Side-chain changes in an antibody Fv modelled against a LysR family regulator

The target is a LysR family transcriptional regulator from Hyphomicrobiales, possibly a single domain of it: MDAEALNTFLTVYRQRGFSNAARVLNRTQPAISHRISLLEQELGIPLFERMSTGIALSQAGRVLLPYP

The starting binder is an Fv with heavy (HC) and light (LC) variable domains: VH: QVQLVQSGGGLVKPGGSLRLSCAASGFTLSNNYMSWIRQAPGKGLEWVSDIRPRGGYTEYADFVKGRLTISRDNVKNSMYLHMNSLRVEDTAVYYCARRWFGYNVWGQGTLVTVSA VL: EIVMTQSPGTLSLSPGETATLSCRASQMITGILVAWYQQRRGQAPRLLIYGASRRHTDTPDRFRGSGSGTDFILTISRLEPEDFAVYYCQYLRAGSSTFGQGTKLEIK

Predicted complex (target, then binder):
Amino acid sequence: MDAEALNTFLTVYRQRGFSNAARVLNRTQPAISHRISLLEQELGIPLFERMSTGIALSQAGRVLLPYP
Amino acid sequence: QVQLVQSGGGLVKPGGSLRLSCAASGFTLSNNYMSWIRQAPGKGLEWVSDIRPRGGYTEYADFVKGRLTISRDNVKNSMYLHMNSLRVEDTAVYYCARRWFGYNVWGQGTLVTVSA
Amino acid sequence: EIVMTQSPGTLSLSPGETATLSCRASQMITGILVAWYQQRRGQAPRLLIYGASRRHTDTPDRFRGSGSGTDFILTISRLEPEDFAVYYCQYLRAGSSTFGQGTKLEIK
């Protein structure tokens, strides 16, 4: 896992969605979704939970949030 | 309360078969990345196999390929290690464990002894 | 393939002292996937540290993890009798997980 993968994750969280993150990062939504999927496969854990009203961080996603 | 309770194991001759069981309580096993890890007597920890959440993709260490199979039963909230063509060097305590950013839940271990 | 090499193999100390356990990766790795375990005689391992430096639940604050890149350290301050055990570092990788060979911390 590298800094770009972490930045993609943080952008999805901060922008509250894959489409918004794709816009900010100047990438397609499928490319962002694929990169998050690869990160989740490397960790073996989901980082986001799908809700009827949007997405939220999983417990594992909270571990990846920046700390000082 | 989160725990993993193991059963199975025992003494078998080379070429024999066993099935190890690992029952989860306090969490849904199929939503978690689960592993088998072994430890030969007096030796260190050695990863054996994984089963991933939901889709159930499995991976195996090279030294067990073709002989050991991990599986999962979602109704019983359990996973299994099917062991075939056992060799003396497979003698170890086998642990099931839940993987997070480390193995945060471990079973109590099950001894498998392969001896002529 | 990434190899985790622990040193020393055995560390002999007295209660009250500070233990420094080293773990070296064969190449640069991310600390978020580095964990440390304690195994007391006759017991299953237990998670102490994850993410290289974060203490797992119920890990006493005298256990501190640090390091990045290829070099990771577990420091145990003010050793208690129950701390004399074997310690493993680990790099977690999807499809493969690599343990170090262990450091035995024994009473002098």

The site comprises the target's N-terminal residues, the helix end at Glu40 to Leu43, the loop from Gly44 to Pro46, and the stretch from Gln59 to Tyr67, which is largely helical. Antibody residues are numbered sequentially along each chain. Nothing here is measured in a laboratory: all structures and outcomes are computed. The starting Fv has no reliable modelled placement on the target and serves as the first best design so far.

1. LC A94I changes a CDR-L3 alanine with no assignable contacts. With this change, the complex is predicted to form less readily than the starting one. The placement stays uncertain, so contacts offer no explanation, and Ala94 is kept.

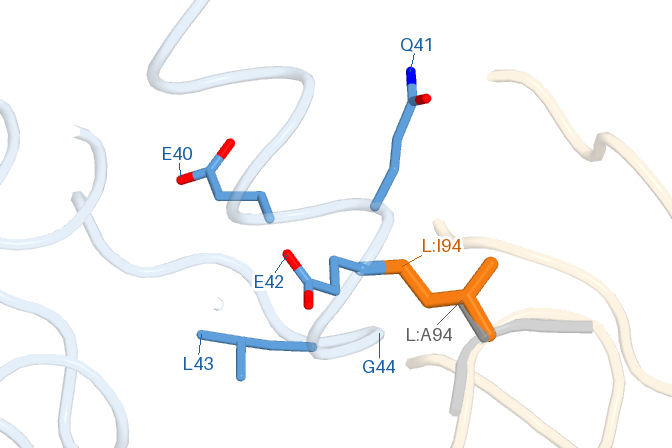
LC A94I near target Glu40 to Gly44, with the old side chain gray, the new one orange and target residues blue. Throughout, dashed lines are the polar contacts of just the one model drawn; the description keeps to bonds found in a majority of the models.

2. HC R99L replaces a charged CDR-H3 residue whose partners are unknown. On this prediction, binding would be weaker. Leucine cannot donate the side-chain hydrogen bonds that arginine can, but without a dependable structure the cause is open. Arg99 stays.

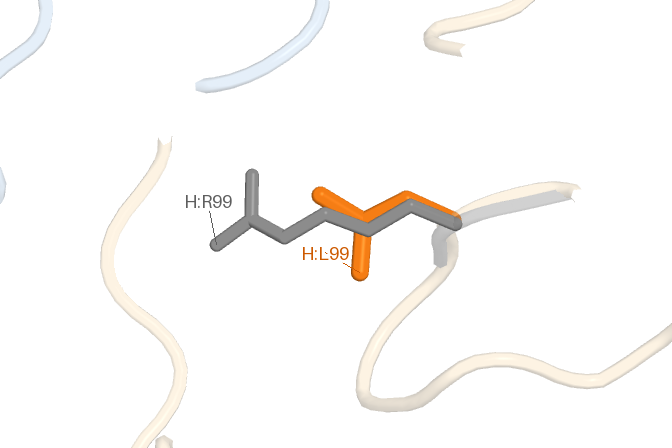
HC R99L, with the old binder laid onto the new pose and no target residue close enough to draw.

3. LC L33A shortens a CDR-L1 side chain with no established contacts. The design likely ranks below the starting Fv as a binder. Its position is also unresolved, so a loss of nonpolar surface is only a possible reason. The change is dropped.

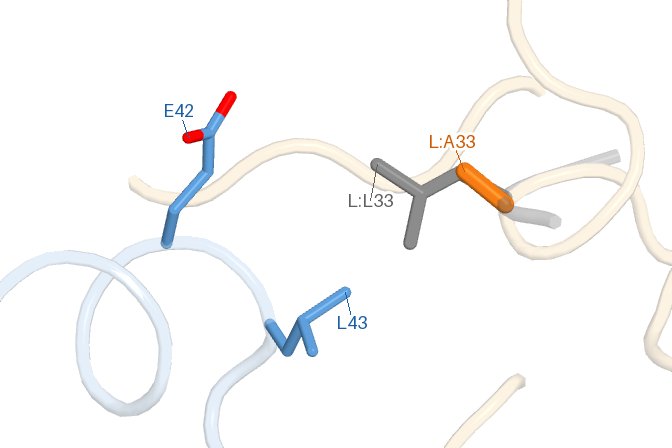
LC L33A beside target Glu42 and Leu43.

4. Here HC F101M is examined, at a CDR-H3 residue with no defined partner. Predicted binding is diminished. A flexible chain may be a poor substitute for a rigid ring, though no trustworthy contacts confirm this. Phe101 is retained.

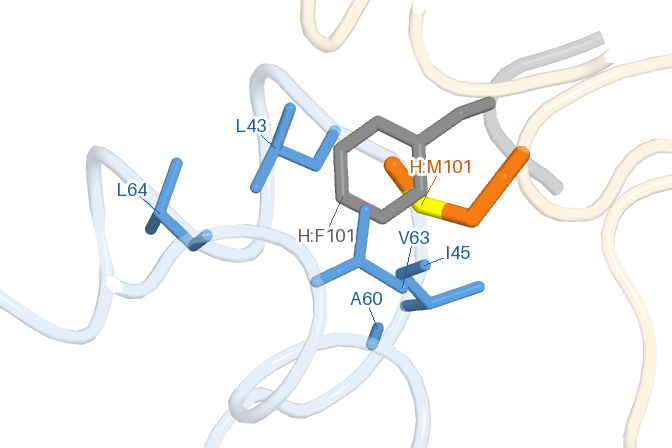
HC F101M with target Leu43, Ile45, Ala60, Val63 and Leu64.

5. HC R99A + LC T30D + LC I32V alters CDR-H3 and CDR-L1 residues whose contacts are undetermined. The complex is expected to form less readily. No clear binding mode emerges, the effects cannot be separated, and none of the changes is kept.

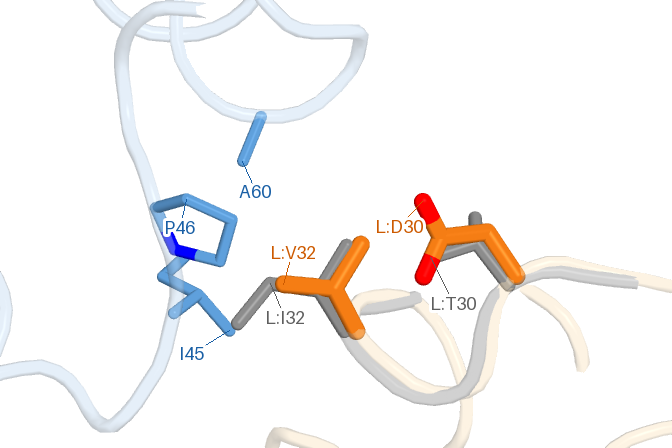
LC I32V and LC T30D with target Ile45, Pro46 and Ala60, the old binder laid onto the new pose.

6. LC R54L replaces a CDR-L2 arginine with no known target partner. The prediction is for stronger binding. The Fv now adopts a defined position, with LC Leu54 against target Tyr67. An uncharged, nonpolar side chain probably suits the tyrosine ring here better than arginine does. This becomes the best design so far.

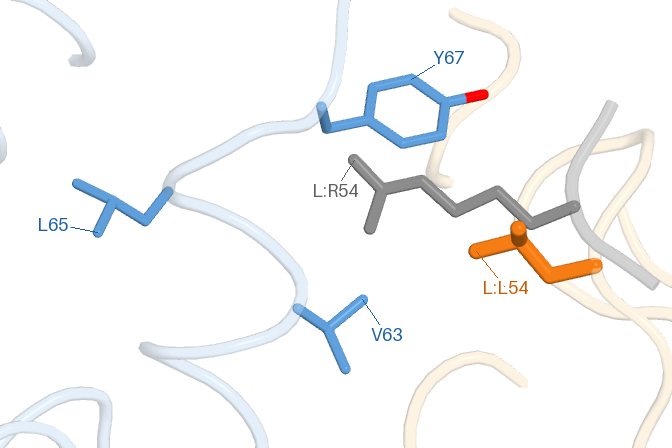
LC R54L with target Val63, Leu65 and Tyr67.

7. HC F101L + LC T30S changes HC Phe101, which rests on target Ile45, Ala60 and Val63, and LC Thr30, which grazes target Met1. As a binder, the design likely ranks far below the best design so far. The defined placement is lost. Leucine may fill the hydrophobic patch less well than phenylalanine, although LC T30S could contribute. Both changes are discarded.

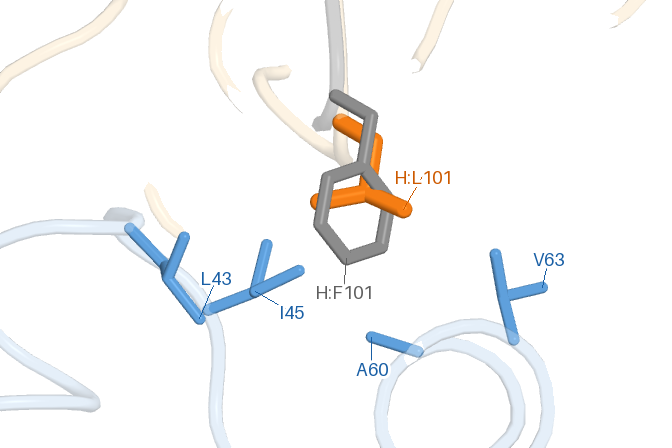
HC F101L with target Leu43, Ile45, Ala60 and Val63.

8. Here HC G55S + HC F101L is examined. HC Gly55 in CDR-H2 has no persistent target contact, while HC Phe101 covers target Ile45, Ala60 and Val63. Computed binding is greatly diminished, and the Fv cannot be placed reliably. F101L is never tested alone, but its presence in designs 7 and 8, together with the methionine result, suggests that this patch prefers the aromatic ring. Neither change is kept.

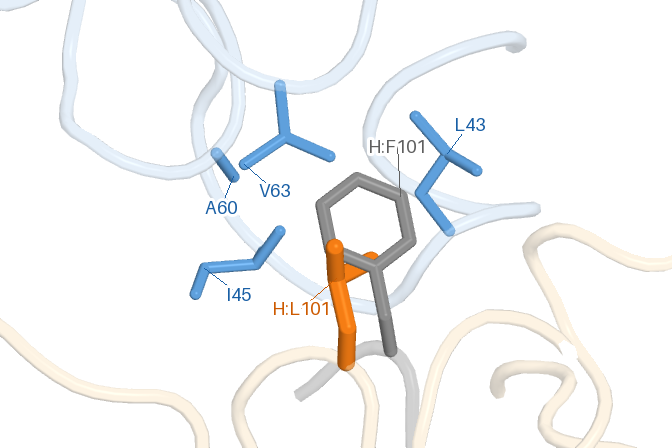
HC F101L, in the design carrying HC G55S, with target Leu43, Ile45, Ala60 and Val63.

9. HC P53L replaces a CDR-H2 proline that makes no lasting contact with the target. The complex is predicted to form about as readily as before. HC Leu53 reaches target Gly44, but LC Leu54 loses its contact with Tyr67, and the two effects may cancel. Design 6 remains the best design so far.

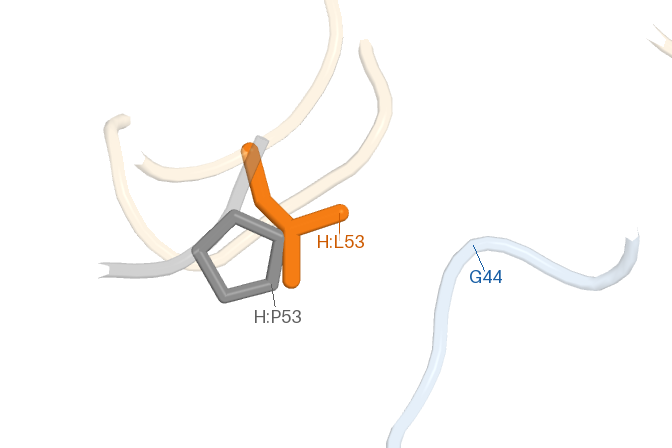
HC P53L beside target Gly44.

10. LC T30R + LC L33F changes CDR-L1, where Thr30 lightly brushes target Met1 and Leu33 lies against target Leu43. On this prediction, binding would be much stronger. LC Arg30 lies along Met1 and hydrogen-bonds to its backbone, while LC Phe33 spans Met1, Glu42 and Leu43. CDR-L3 also engages target Glu42, through packing and a salt bridge from LC Arg93 and a backbone-to-backbone hydrogen bond from LC Ala94. The larger side chains plausibly close a gap and seat the light chain more firmly, though their shares are not resolved. Both are carried forward.

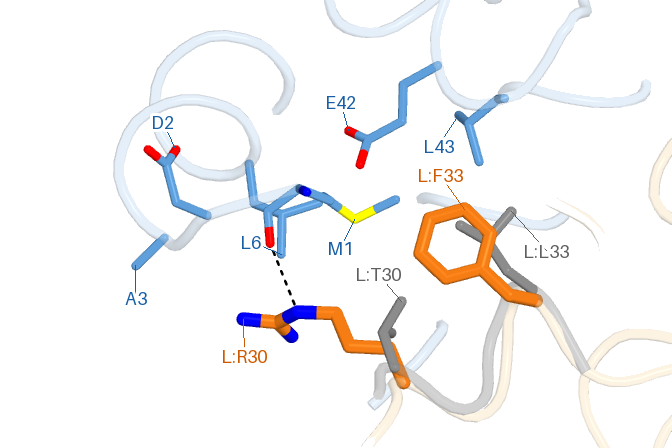
LC L33F and LC T30R with target Met1, Asp2, Ala3, Leu6, Glu42 and Leu43.

11. HC Y33S + HC R99Q changes HC Tyr33 in CDR-H1, which sits against target Gly44, and HC Arg99, which hydrogen-bonds to the backbone of target Leu43. The design is expected to rank far below design 10 as a binder. Its placement becomes uncertain. Serine lacks the ring that covers the loop, and glutamine lacks arginine's reach and charge, which suit backbone carbonyls at a helix end. Either loss could be responsible, and both original residues stay.

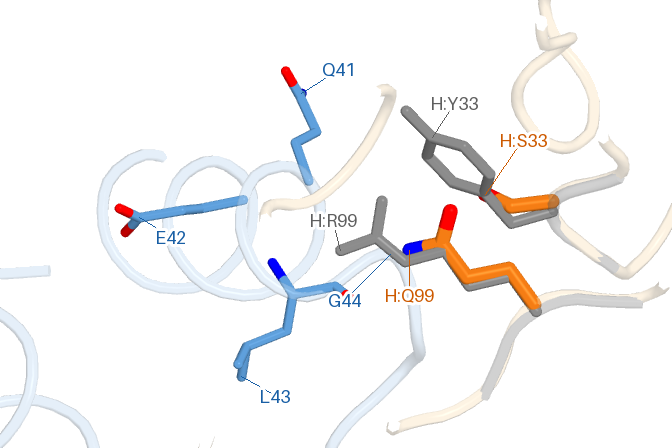
HC R99Q and HC Y33S with target Gln41 to Gly44, the variant laid onto the earlier design's pose.

12. Here HC R52D + HC P53L + HC Y57R is examined in CDR-H2. Arg52 just reaches target Gln41, while Pro53 and Tyr57 make no consistent contact. Modelled binding is enhanced. HC Asp52 has no steady partner on the target, but HC Leu53 meets Pro46 and HC Arg57 lies against Gln41. HC Tyr33 gains contacts with Gln41, Ile45 and Pro46, so the heavy chain probably fits the target loop more closely. P53L alone was neutral in an earlier background, and no single change can take the credit. All three enter the best design so far.

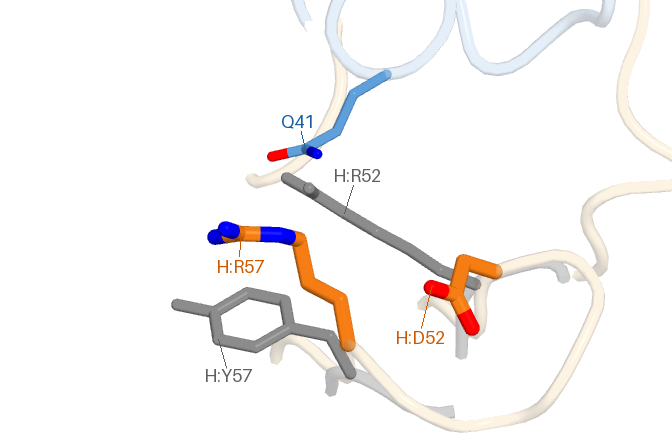
HC Y57R and HC R52D near target Gln41.

13. HC R57Y + HC W100G + LC R93K changes HC Arg57, which contacts target Gln41, HC Trp100, which covers target Ala60 and Val63, and LC Arg93, which forms a salt bridge with target Glu42. The complex is predicted to form far less readily. LC Lys93 preserves the salt bridge, but HC Gly100 only skims Ile45, HC Tyr57 scarcely reaches Gln41, and HC Tyr33 loses Gln41. A new contact between LC Tyr50 and Val63 does not compensate. Removing the large indole from a nonpolar surface is a likely cause, possibly alongside the loss of Arg57. The set is dropped.

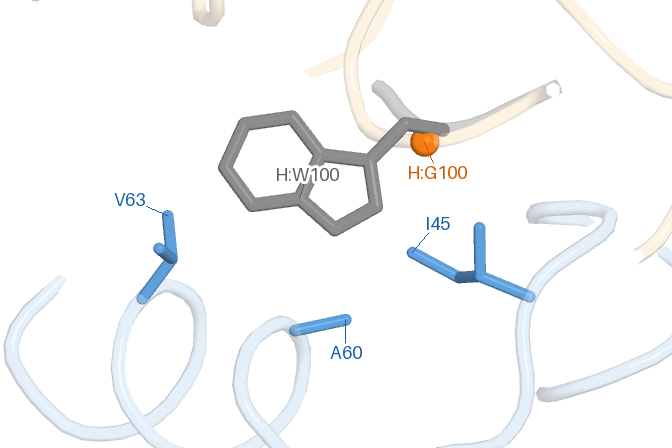
HC W100G with target Ile45, Ala60 and Val63.

14. HC D52R + HC R57Y + LC F33L restores three starting residues. HC Asp52 has no stable target contact, HC Arg57 touches Gln41, and LC Phe33 touches Met1, Glu42 and Leu43. The prediction is for much weaker binding. HC Arg52 and LC Leu33 make only marginal contact, with Gln41 and Leu43 respectively, and HC Tyr57 has no steady partner. HC Tyr33 loses Gln41, Ile45 and Pro46. Since HC Leu53 and LC Arg30 are still present, they appear insufficient to sustain the earlier gains by themselves. Design 12 stands.

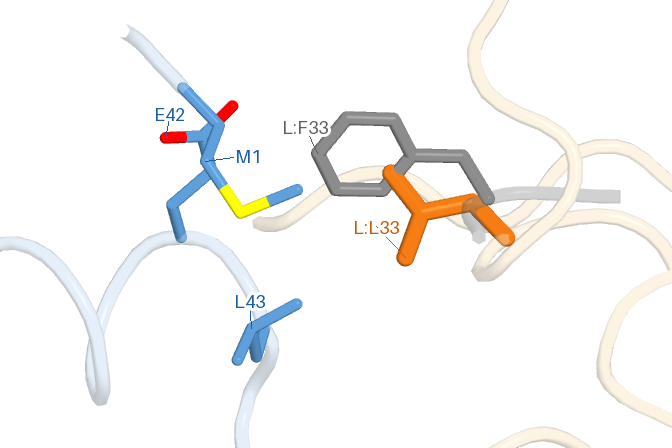
LC F33L with target Met1, Glu42 and Leu43.

15. LC L92A shortens a CDR-L3 leucine with no sustained target contact. The design likely ranks above the best design so far as a binder. LC Ala92 only grazes target Leu43, and HC Phe101 gains a contact with that residue. HC Tyr33 loses Gln41, and LC Ala94 loses its packing against Glu42 but keeps the hydrogen bond. The smaller side chain may let neighbouring loops settle around Leu43, though these mixed shifts do not fully explain the result. The change is kept.

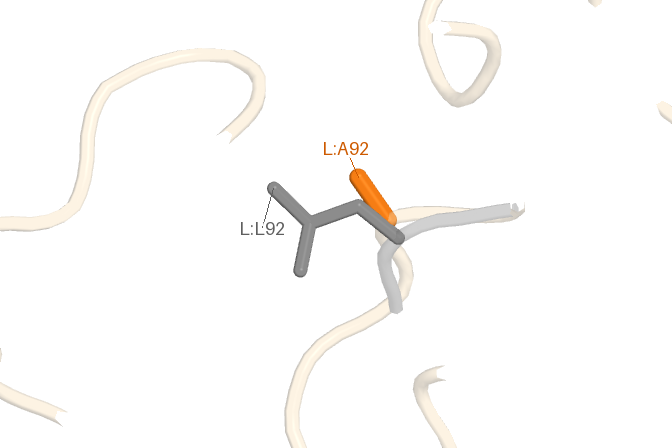
LC L92A, with no target residue close enough to draw.

Design 15 is the best overall, with a confidently modelled interface and predicted binding far better than that of the starting Fv. It carries HC R52D + P53L + Y57R and LC T30R + L33F + R54L + L92A: VH: QVQLVQSGGGLVKPGGSLRLSCAASGFTLSNNYMSWIRQAPGKGLEWVSDIDLRGGRTEYADFVKGRLTISRDNVKNSMYLHMNSLRVEDTAVYYCARRWFGYNVWGQGTLVTVSA VL: EIVMTQSPGTLSLSPGETATLSCRASQMIRGIFVAWYQQRRGQAPRLLIYGASLRHTDTPDRFRGSGSGTDFILTISRLEPEDFAVYYCQYARAGSSTFGQGTKLEIK

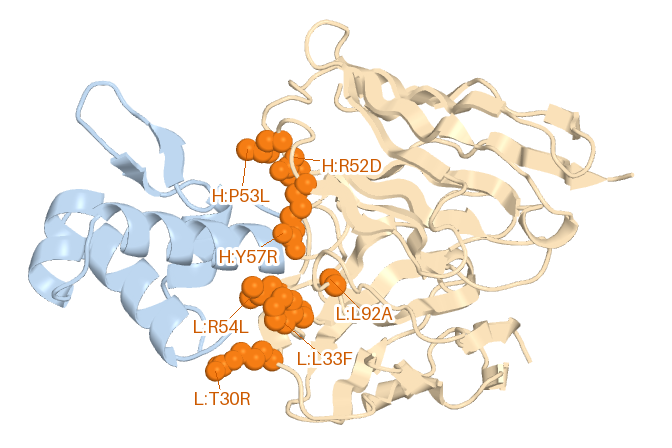
The whole final complex, with the target pale blue, the binder pale orange and side chains that differ from the start as orange spheres.

The predictions favor large aromatic side chains on this target's nonpolar surface. HC Trp100 and Phe101 together cover target Leu43, Ile45, Gln59, Ala60 and Val63, HC Tyr33 lies over Gly44 to Pro46, and LC Phe33 bridges Met1, Glu42 and Leu43. Aliphatic residues extend the contact, with HC Leu53 on Pro46, LC Leu54 on Tyr67, and LC Ile32 among Met1, Leu43, Leu64 and Tyr67. The backbones of LC Gly31, Ile32 and Gly51 also hydrogen-bond to Tyr67.

At the polar positions, the models favor long, positively charged hydrogen-bond donors: HC Arg99 for the backbone of target Leu43 and Gly44, HC Arg57 for Gln41, LC Arg30 for the Met1 backbone, and LC Arg93 for Glu42. Alanine is preferred over leucine at LC 92 and over isoleucine at LC 94. The predictions argue against arginine at LC 54, replacing HC Arg99 and shrinking the aromatic residues, although much of this evidence comes from changes made in combination.